# Designing a minibinder against a GNAT acetyltransferase

How does a small protein hold on to a surface that is part grease, part backbone and part charge? This site on a GNAT family acetyltransferase from Paraliobacillus combines all three: a helix with exposed isoleucine and alanine, a stretch of main chain open to hydrogen bonding, and a mix of basic and acidic side chains.

Target sequence: MHDIFSISKATVDEAEYLVAVQVKAFQIDVAICGEGPPGYDSVDRQVEIIKSHLYYKITDENTIIGGFYLSRLDSGKYELIRLFVDPAYQRMGIGTMVLNYIEETFNDLEILELQASDFRKDNHAFYEKRGFSKVGEVQYAKDSFSYKYQKCSIQQI

Starting minibinder, 63 residues: MRYRVVREGDEWVAEDRDGFPAQSVPASLSLERLERVAEALRAAGEDELAEAFEELLRRLRSQ

Predicted structure:
Amino acid sequence: MHDIFSISKATVDEAEYLVAVQVKAFQIDVAICGEGPPGYDSVDRQVEIIKSHLYYKITDENTIIGGFYLSRLDSGKYELIRLFVDPAYQRMGIGTMVLNYIEETFNDLEILELQASDFRKDNHAFYEKRGFSKVGEVQYAKDSFSYKYQKCSIQQI
Amino acid sequence: MRYRVVREGDEWVAEDRDGFPAQSVPASLSLERLERVAEALRAAGEDELAEAFEELLRRLRSQ
Repeated sequence: MHDIFSISKATVDEAEYLVAVQVKAFQIDVAICGEGPPGYDSVDRQVEIIKSHLYYKITDENTIIGGFYLSRLDSGKYELIRLFVDPAYQRMGIGTMVLNYIEETFNDLEILELQASDFRKDNHAFYEKRGFSKVGEVQYAKDSFSYKYQKCSIQQI
Repeated sequence: MRYRVVREGDEWVAEDRDGFPAQSVPASLSLERLERVAEALRAAGEDELAEAFEELLRRLRSQ
């Protein structure tokens, strides 16, 4: 079987389902930090983000099992702001599928940025294996920070 | 594959058998908060990580 998951644009009607997946996906973050990432549990905020960002859903047939969204920061520079996957679908290669989709979809992409929470150590290894380099840190709480990662497109000459 | 939790500076770090880190938490977390982390890991289907933090809790409560 080649591909059982699909990626397509999210619509505002789907915000409730995207929130439901984010609540599941970020429960560990809430336990560690006392809160999840901004807007993860707000349908109204997700509606706003769907309208203002490059927002994609990940589906298993007709079931939303994850999502991700980006913003264009500059000519050729994108930020992957959030990537979330239902915990039941972890370790099925979805992260790699999303990164490939982004690189194939945005043919002007030169730099992809993202942040990874310091406590999700396996995410650091995941991104580093895929050509991202740590370029900074962003502190967002007393005991919590994220590493900032960048990947430059290898398709440039 | 099973994890073990070790102290690394200001963190508790769950490492796999090869020593690669998977998950950390601040060492300053109370035992109640550590228990909630283990519960959240179980709820997320991370049973091996949850087991590692439950073992840490047993050690800390017996000290």

All structures and binding outcomes here are computational predictions, and none comes from an assay.

In the starting binder, A22, Q23 and S24 on strand 3 hydrogen-bond to the backbone of target F119, K121 and D122. Binder helix 1 lies across target I28, A31 and I32. Two salt bridges join binder E11 to target K121 and binder E46 to target R91. Each mutant is made from the best design so far and compared with it.

## 1. Positions 3, 23 and 33

The first mutant changes Y to Q at position 3, Q to Y at position 23 and R to E at position 33. Predicted verdict: a large loss.

Binder Y23 packs against target I28, F119 and R120, but gives up glutamine's hydrogen bond. On helix 1, E33 loses arginine's hydrogen bonds to the backbone of target A31 and I32, while Q3 on strand 1 loses a faint contact with target R91. The new packing may not repay those losses.

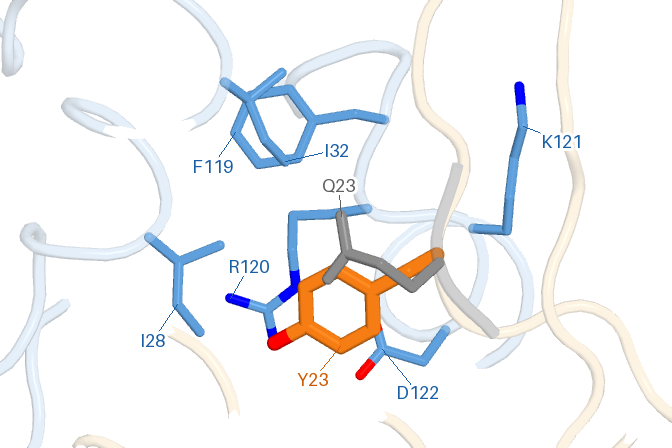
Q to Y at position 23, with the old side chain in gray, the new one in orange, and target residues including I28, F119 and R120 in blue. The close-ups each come from a single predicted structure, whose polar contacts are dashed; the text counts only contacts that most of the models share.

## 2. Position 23

With Q to W at position 23 alone, predicted binding is severely impaired.

Glutamine hydrogen-bonds to the backbone of target F119. With tryptophan, the binder cannot be placed reliably, so there are no new contacts to read. The double ring may simply be too bulky here.

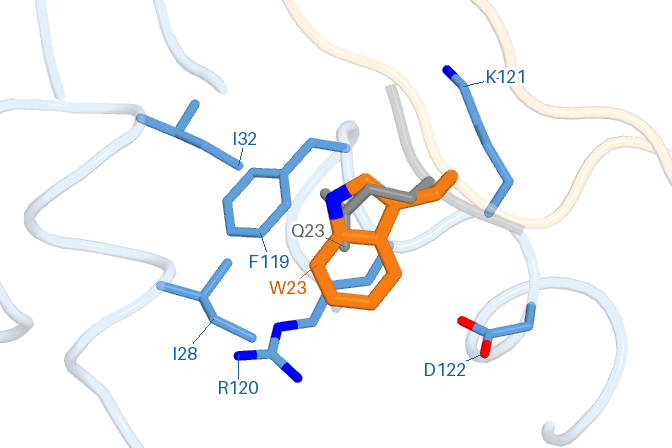
Q to W at position 23, with target I28, I32, F119 and R120.

## 3. Positions 11, 22, 24 and 44

This mutant combines E to Y at position 11, A to Y at position 22, S to Y at position 24 and A to H at position 44. The prediction classes it as strongly affinity-reducing.

The original residues supply the salt bridge to target K121, the backbone pairing of strand 3, and packing against target I28 and P87. Four new rings could crowd these contacts, but no trustworthy arrangement emerges to show it.

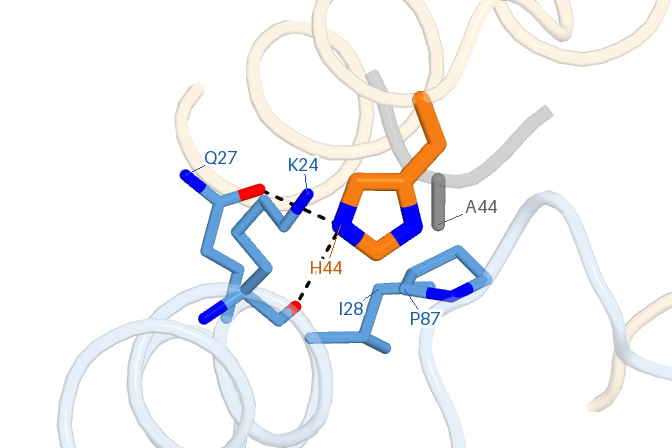
A to H at position 44, with target K24, Q27, I28 and P87.

## 4. Position 23

As long as it carries Q to I at position 23, the binder is expected to outbind the starting design.

Isoleucine cannot make the hydrogen bond to target F119, and only grazes that residue and its neighbors R120 and K121. Elsewhere, binder A44 gains packing against target Q27. These contacts hardly explain the gain. One possibility is that isoleucine, which branches close to the backbone and favors strands, steadies strand 3. This mutant becomes the best design so far.

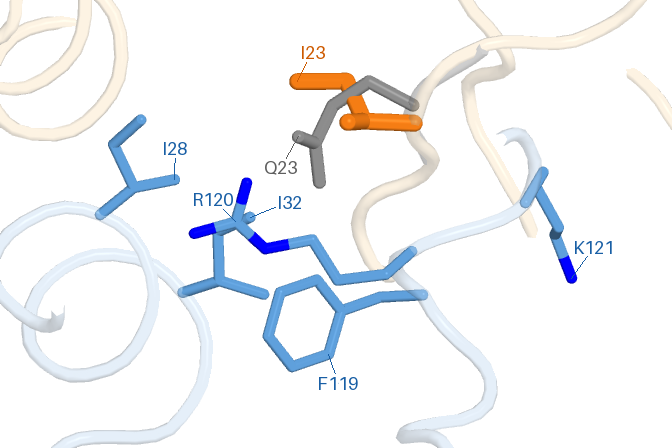
Q to I at position 23, with target F119, R120 and K121.

## 5. Positions 22, 40 and 41

Changing A to E at position 22, A to G at position 40 and L to F at position 41 reduces predicted affinity.

Binder E22 keeps its backbone bonds and adds a salt bridge to target R91, but sits near the like charge of target D122. On helix 1, G40 and F41 both leave target I28, with F41 settling on target A31 and I32. Binder V37 loses its packing on that pair, so the ring may be displacing a useful neighbor.

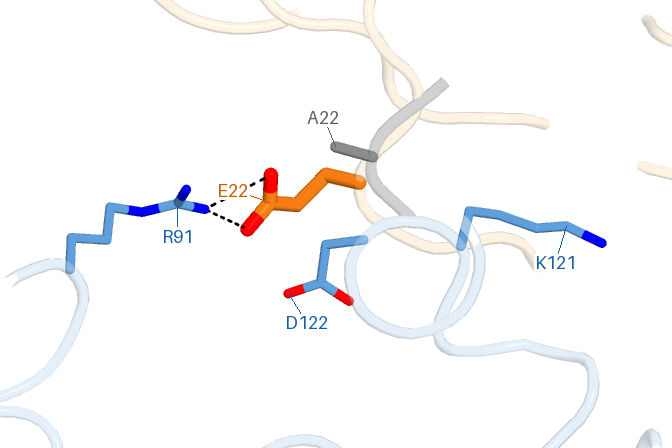
A to E at position 22, with target R91, K121 and D122.

## 6. Position 40

All told, the mutant with only A to G at position 40 is predicted to bind more weakly.

Alanine's methyl group rests on target I28, whereas glycine just brushes target A31. Despite some new contacts elsewhere, binder V25 and R33 also lose interactions with target I32. Glycine removes packing surface and tends to loosen helices, which could account for part of the previous loss too.

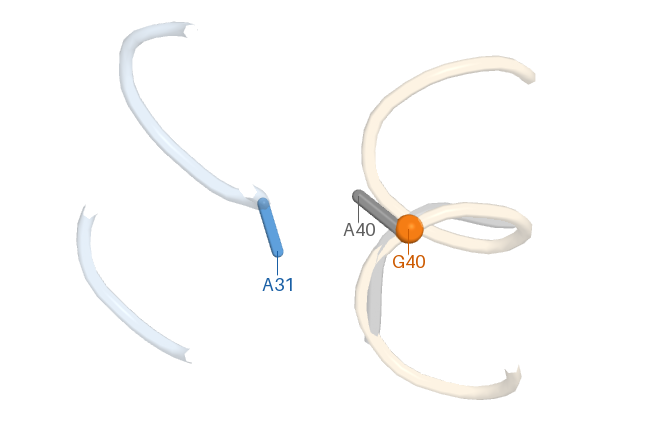
A to G at position 40 near target A31, with the old binder laid onto the new pose.

## 7. Positions 21, 23 and 46

Next come P to R at position 21, I to Q at position 23 and E to P at position 46. Predicted verdict: a heavy loss.

Binder R21, in a loop, still packs against target K121 but now puts a positive charge beside it. P46 touches target R91 without the salt bridge. Q23 recovers its hydrogen bond, yet reverses an earlier improvement. Any of the three could contribute.

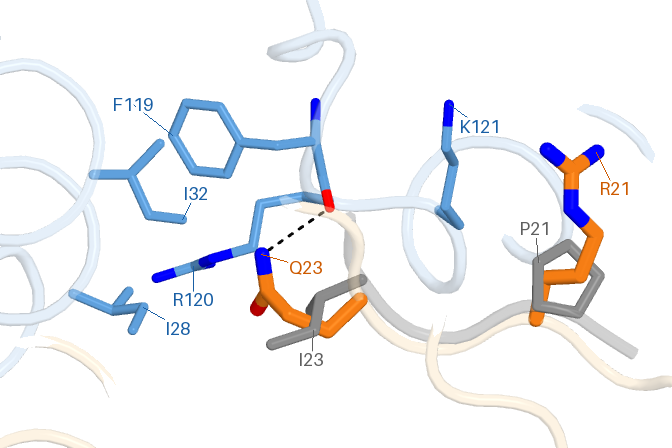
I to Q at position 23 and P to R at position 21, with target F119, R120 and K121.

## 8. Positions 33, 37 and 43

Under R to Q at position 33, V to I at position 37 and A to K at position 43, modelled binding is greatly impaired.

All three sit on helix 1. I37 covers target A31 and I32 as valine does, and K43 stays at the fringe of target Q27. The clearer changes are that Q33 drops the hydrogen bond to the backbone of target I32, and that binder A40 and A44 lose some packing. The helix may be seated less well.

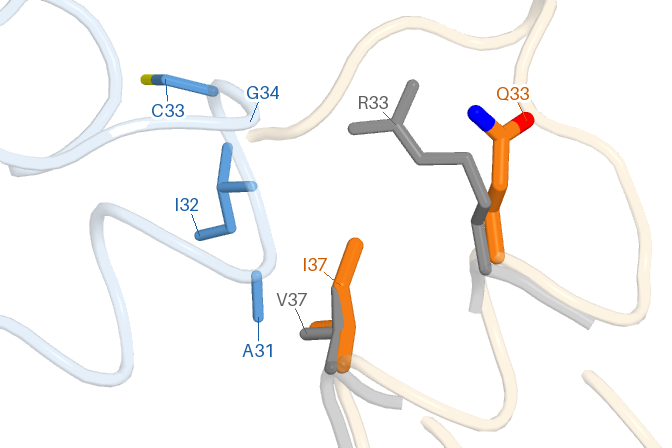
V to I at position 37 and R to Q at position 33, with target A31, I32, C33 and G34.

## 9. Positions 11, 43 and 46

This mutant has E to K at position 11, A to V at position 43 and E to R at position 46. Its computed classification is strongly affinity-reducing.

Both reversed charges find new partners: binder K11 pairs with target D118, and binder R46 with target D122. However, the original bridges are gone, and K11 lies near the positive target K121. Binder V43 makes only glancing contact. Salt bridges here do not appear to be interchangeable.

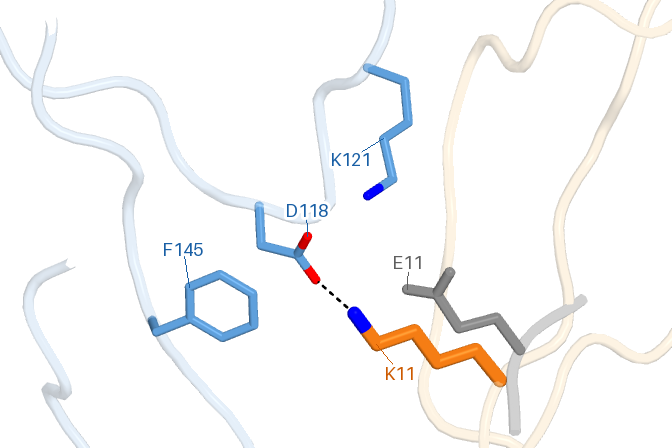
E to K at position 11, with target D118, K121 and F145.

## 10. Positions 29, 36 and 44

With L to F at position 29, R to I at position 36 and A to V at position 44 included, the binder is expected to outbind the best design so far.

Binder F29 reaches from a loop to target I32, where leucine has no lasting contact. I36 turns a light touch on target A31 into packing, and V44 keeps alanine's target partners, Q27, I28 and P87. Broader nonpolar coverage plausibly outweighs the lost contact between binder A40 and target I28. All three mutations are carried forward.

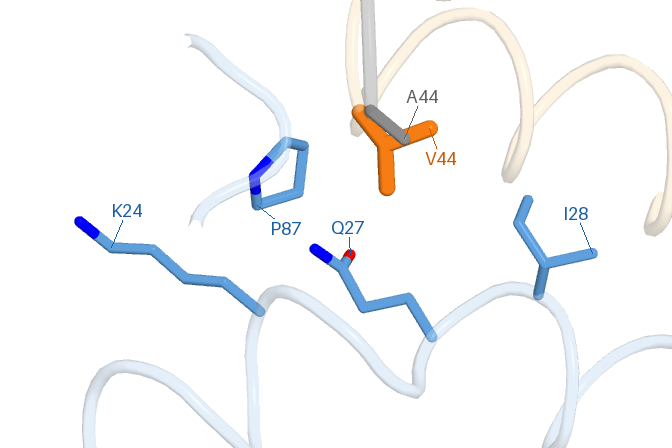
A to V at position 44, with target K24, Q27, I28 and P87.

## 11. Positions 24, 43 and 46

Changing S to F at position 24, A to K at position 43 and E to S at position 46 sharply reduces predicted affinity.

Binder F24 keeps its backbone bond and extends its packing to target D118 and F119, while K43 now leans on target Q27. S46, however, abandons the salt bridge to target R91. That is a plausible cost, although the large ring could carry one of its own.

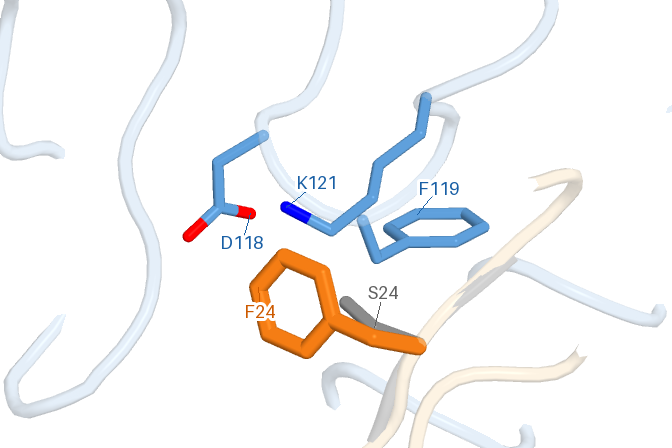
S to F at position 24, with target D118, F119 and K121.

## 12. Positions 2, 22, 37 and 44

Here the mutations are R to E at position 2, A to H at position 22, V to W at position 37 and V to N at position 44. All told, this mutant is predicted to bind far more weakly.

Its placement is too uncertain to assign contacts. Both valines normally rest on the target helix, V37 on I32 and V44 on Q27, I28 and P87. Bulky tryptophan and polar asparagine may be poor substitutes.

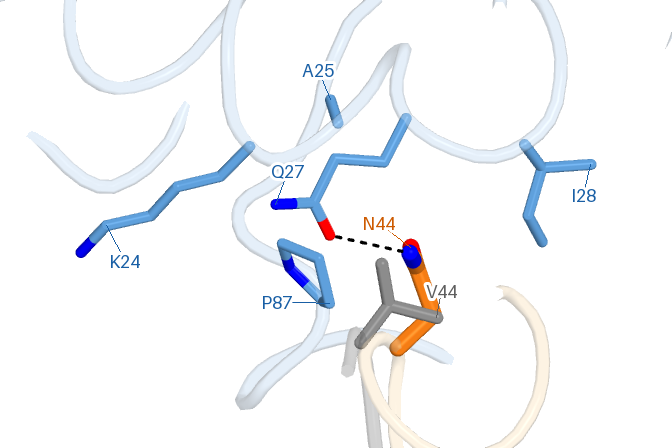
V to N at position 44, with target Q27, I28 and P87.

## 13. Positions 24, 33, 46 and 49

Now take S to N at position 24, R to H at position 33, E to K at position 46 and L to I at position 49. Predicted verdict: a large loss.

Binder N24 preserves serine's contacts, H33 hydrogen-bonds to the backbone of target A31, and I49 on helix 2 loses a marginal contact. K46 trades target R91 for target D122 and approaches the like charge of target R120. Binder E11 also loses its bridge, so disrupted charge pairing is a likely contributor.

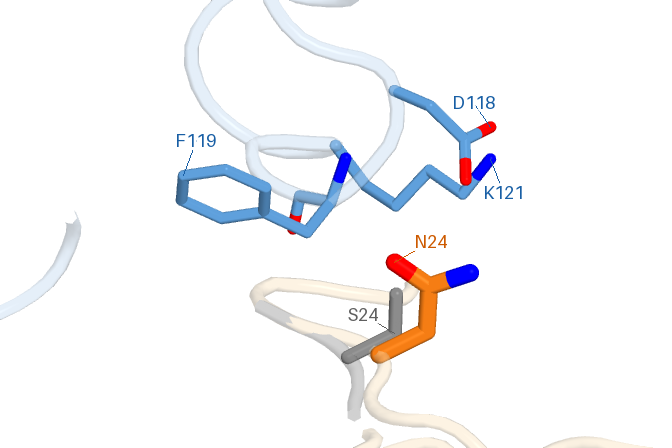
S to N at position 24, with target D118, F119 and K121.

## 14. Positions 2, 20, 41 and 43

Under R to A at position 2, F to R at position 20, L to V at position 41 and A to N at position 43, predicted binding is improved.

Binder A2 removes a positive charge near target R91. V41 keeps leucine's contact with target I28, and binder A40 regains its own. R20 makes no stable contact from its loop, and N43 only skims target Q27. Less repulsion and a snugger helix are reasonable explanations, though neither is isolated. All four mutations are kept.

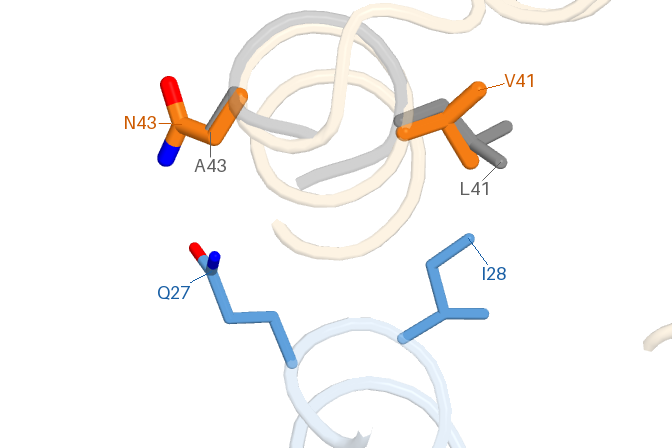
L to V at position 41 and A to N at position 43, with target Q27 and I28.

## 15. Positions 11, 13, 23 and 44

This mutant carries E to W at position 11, V to I at position 13, I to F at position 23 and V to A at position 44. It is computed to be strongly affinity-reducing.

On strand 2, W11 swaps the bridge to target K121 for packing on target F145, and I13 stays off the interface. Binder A44 no longer reaches target P87. F23 presses against target I28, I32, F119 and R120, but this extra contact does not rescue the combination.

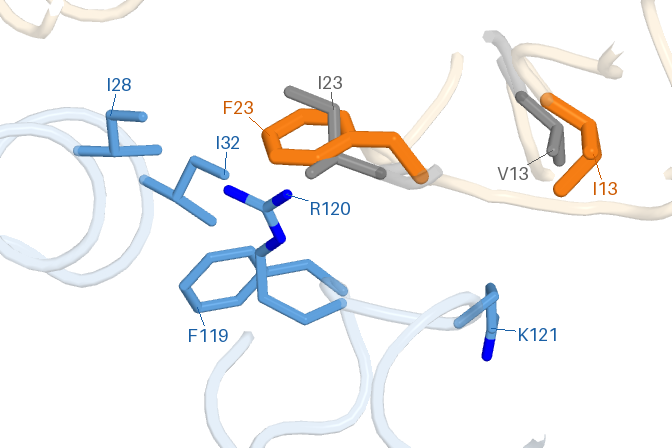
I to F at position 23 and V to I at position 13, with target I28, I32, F119 and R120.

## 16. Positions 23, 40 and 41

With I to T at position 23, A to S at position 40 and V to S at position 41, the binder is expected to fall far short of the best design so far.

Each mutation introduces a hydroxyl. Binder T23 makes only light contact, S40 packs on target Q27 and I28, and S41 nearly lets go of target I28. The bridge to target R91 also disappears. Polar groups probably gain too little from this greasy patch to justify shedding their water.

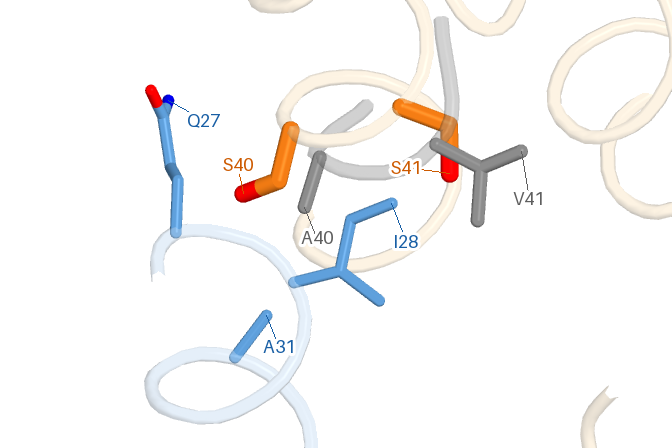
A to S at position 40 and V to S at position 41, with target Q27, I28 and A31.

## What this target wants

The best design overall is mutant 14, which includes the mutations from mutants 4 and 10. It is predicted to bind far better than the start, with a confidently modelled interface.

Final sequence: MAYRVVREGDEWVAEDRDGRPAISVPASFSLERLEIVAEAVRNVGEDELAEAFEELLRRLRSQ

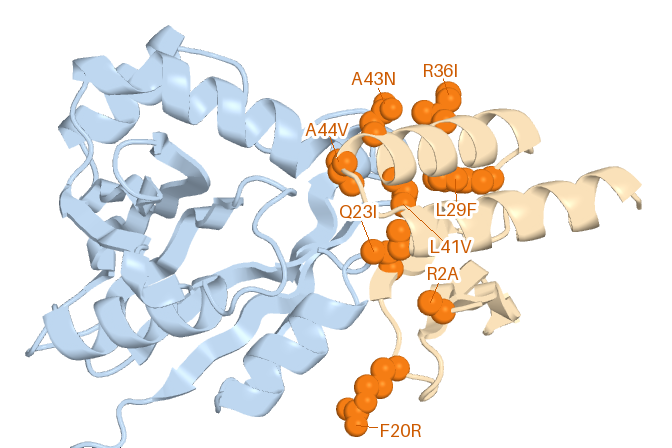
The final complex, with the target in pale blue, the binder in pale orange, and side chains that differ from the start as orange spheres.

The predictions favor a nonpolar cover over target I28, A31 and I32. Binder V25 and F29 contribute to it, along with compact I36, V37, A40, V41 and V44 on helix 1, while R33 hydrogen-bonds to the backbone of target I32. On strand 3, they favor small A22 and S24 pairing with the target backbone, with isoleucine between them. They also favor glutamates at binder positions 11 and 46, facing target K121 and R91. Every mutant that replaces either fares much worse, though always alongside other mutations.

The clearest things to avoid are tryptophan at position 23 and glycine at position 40, each of which lowers predicted binding on its own. The combined mutants also caution against other rings on strand 3, polar replacements for the residues covering target I28, and positive charges beside target R91 or K121.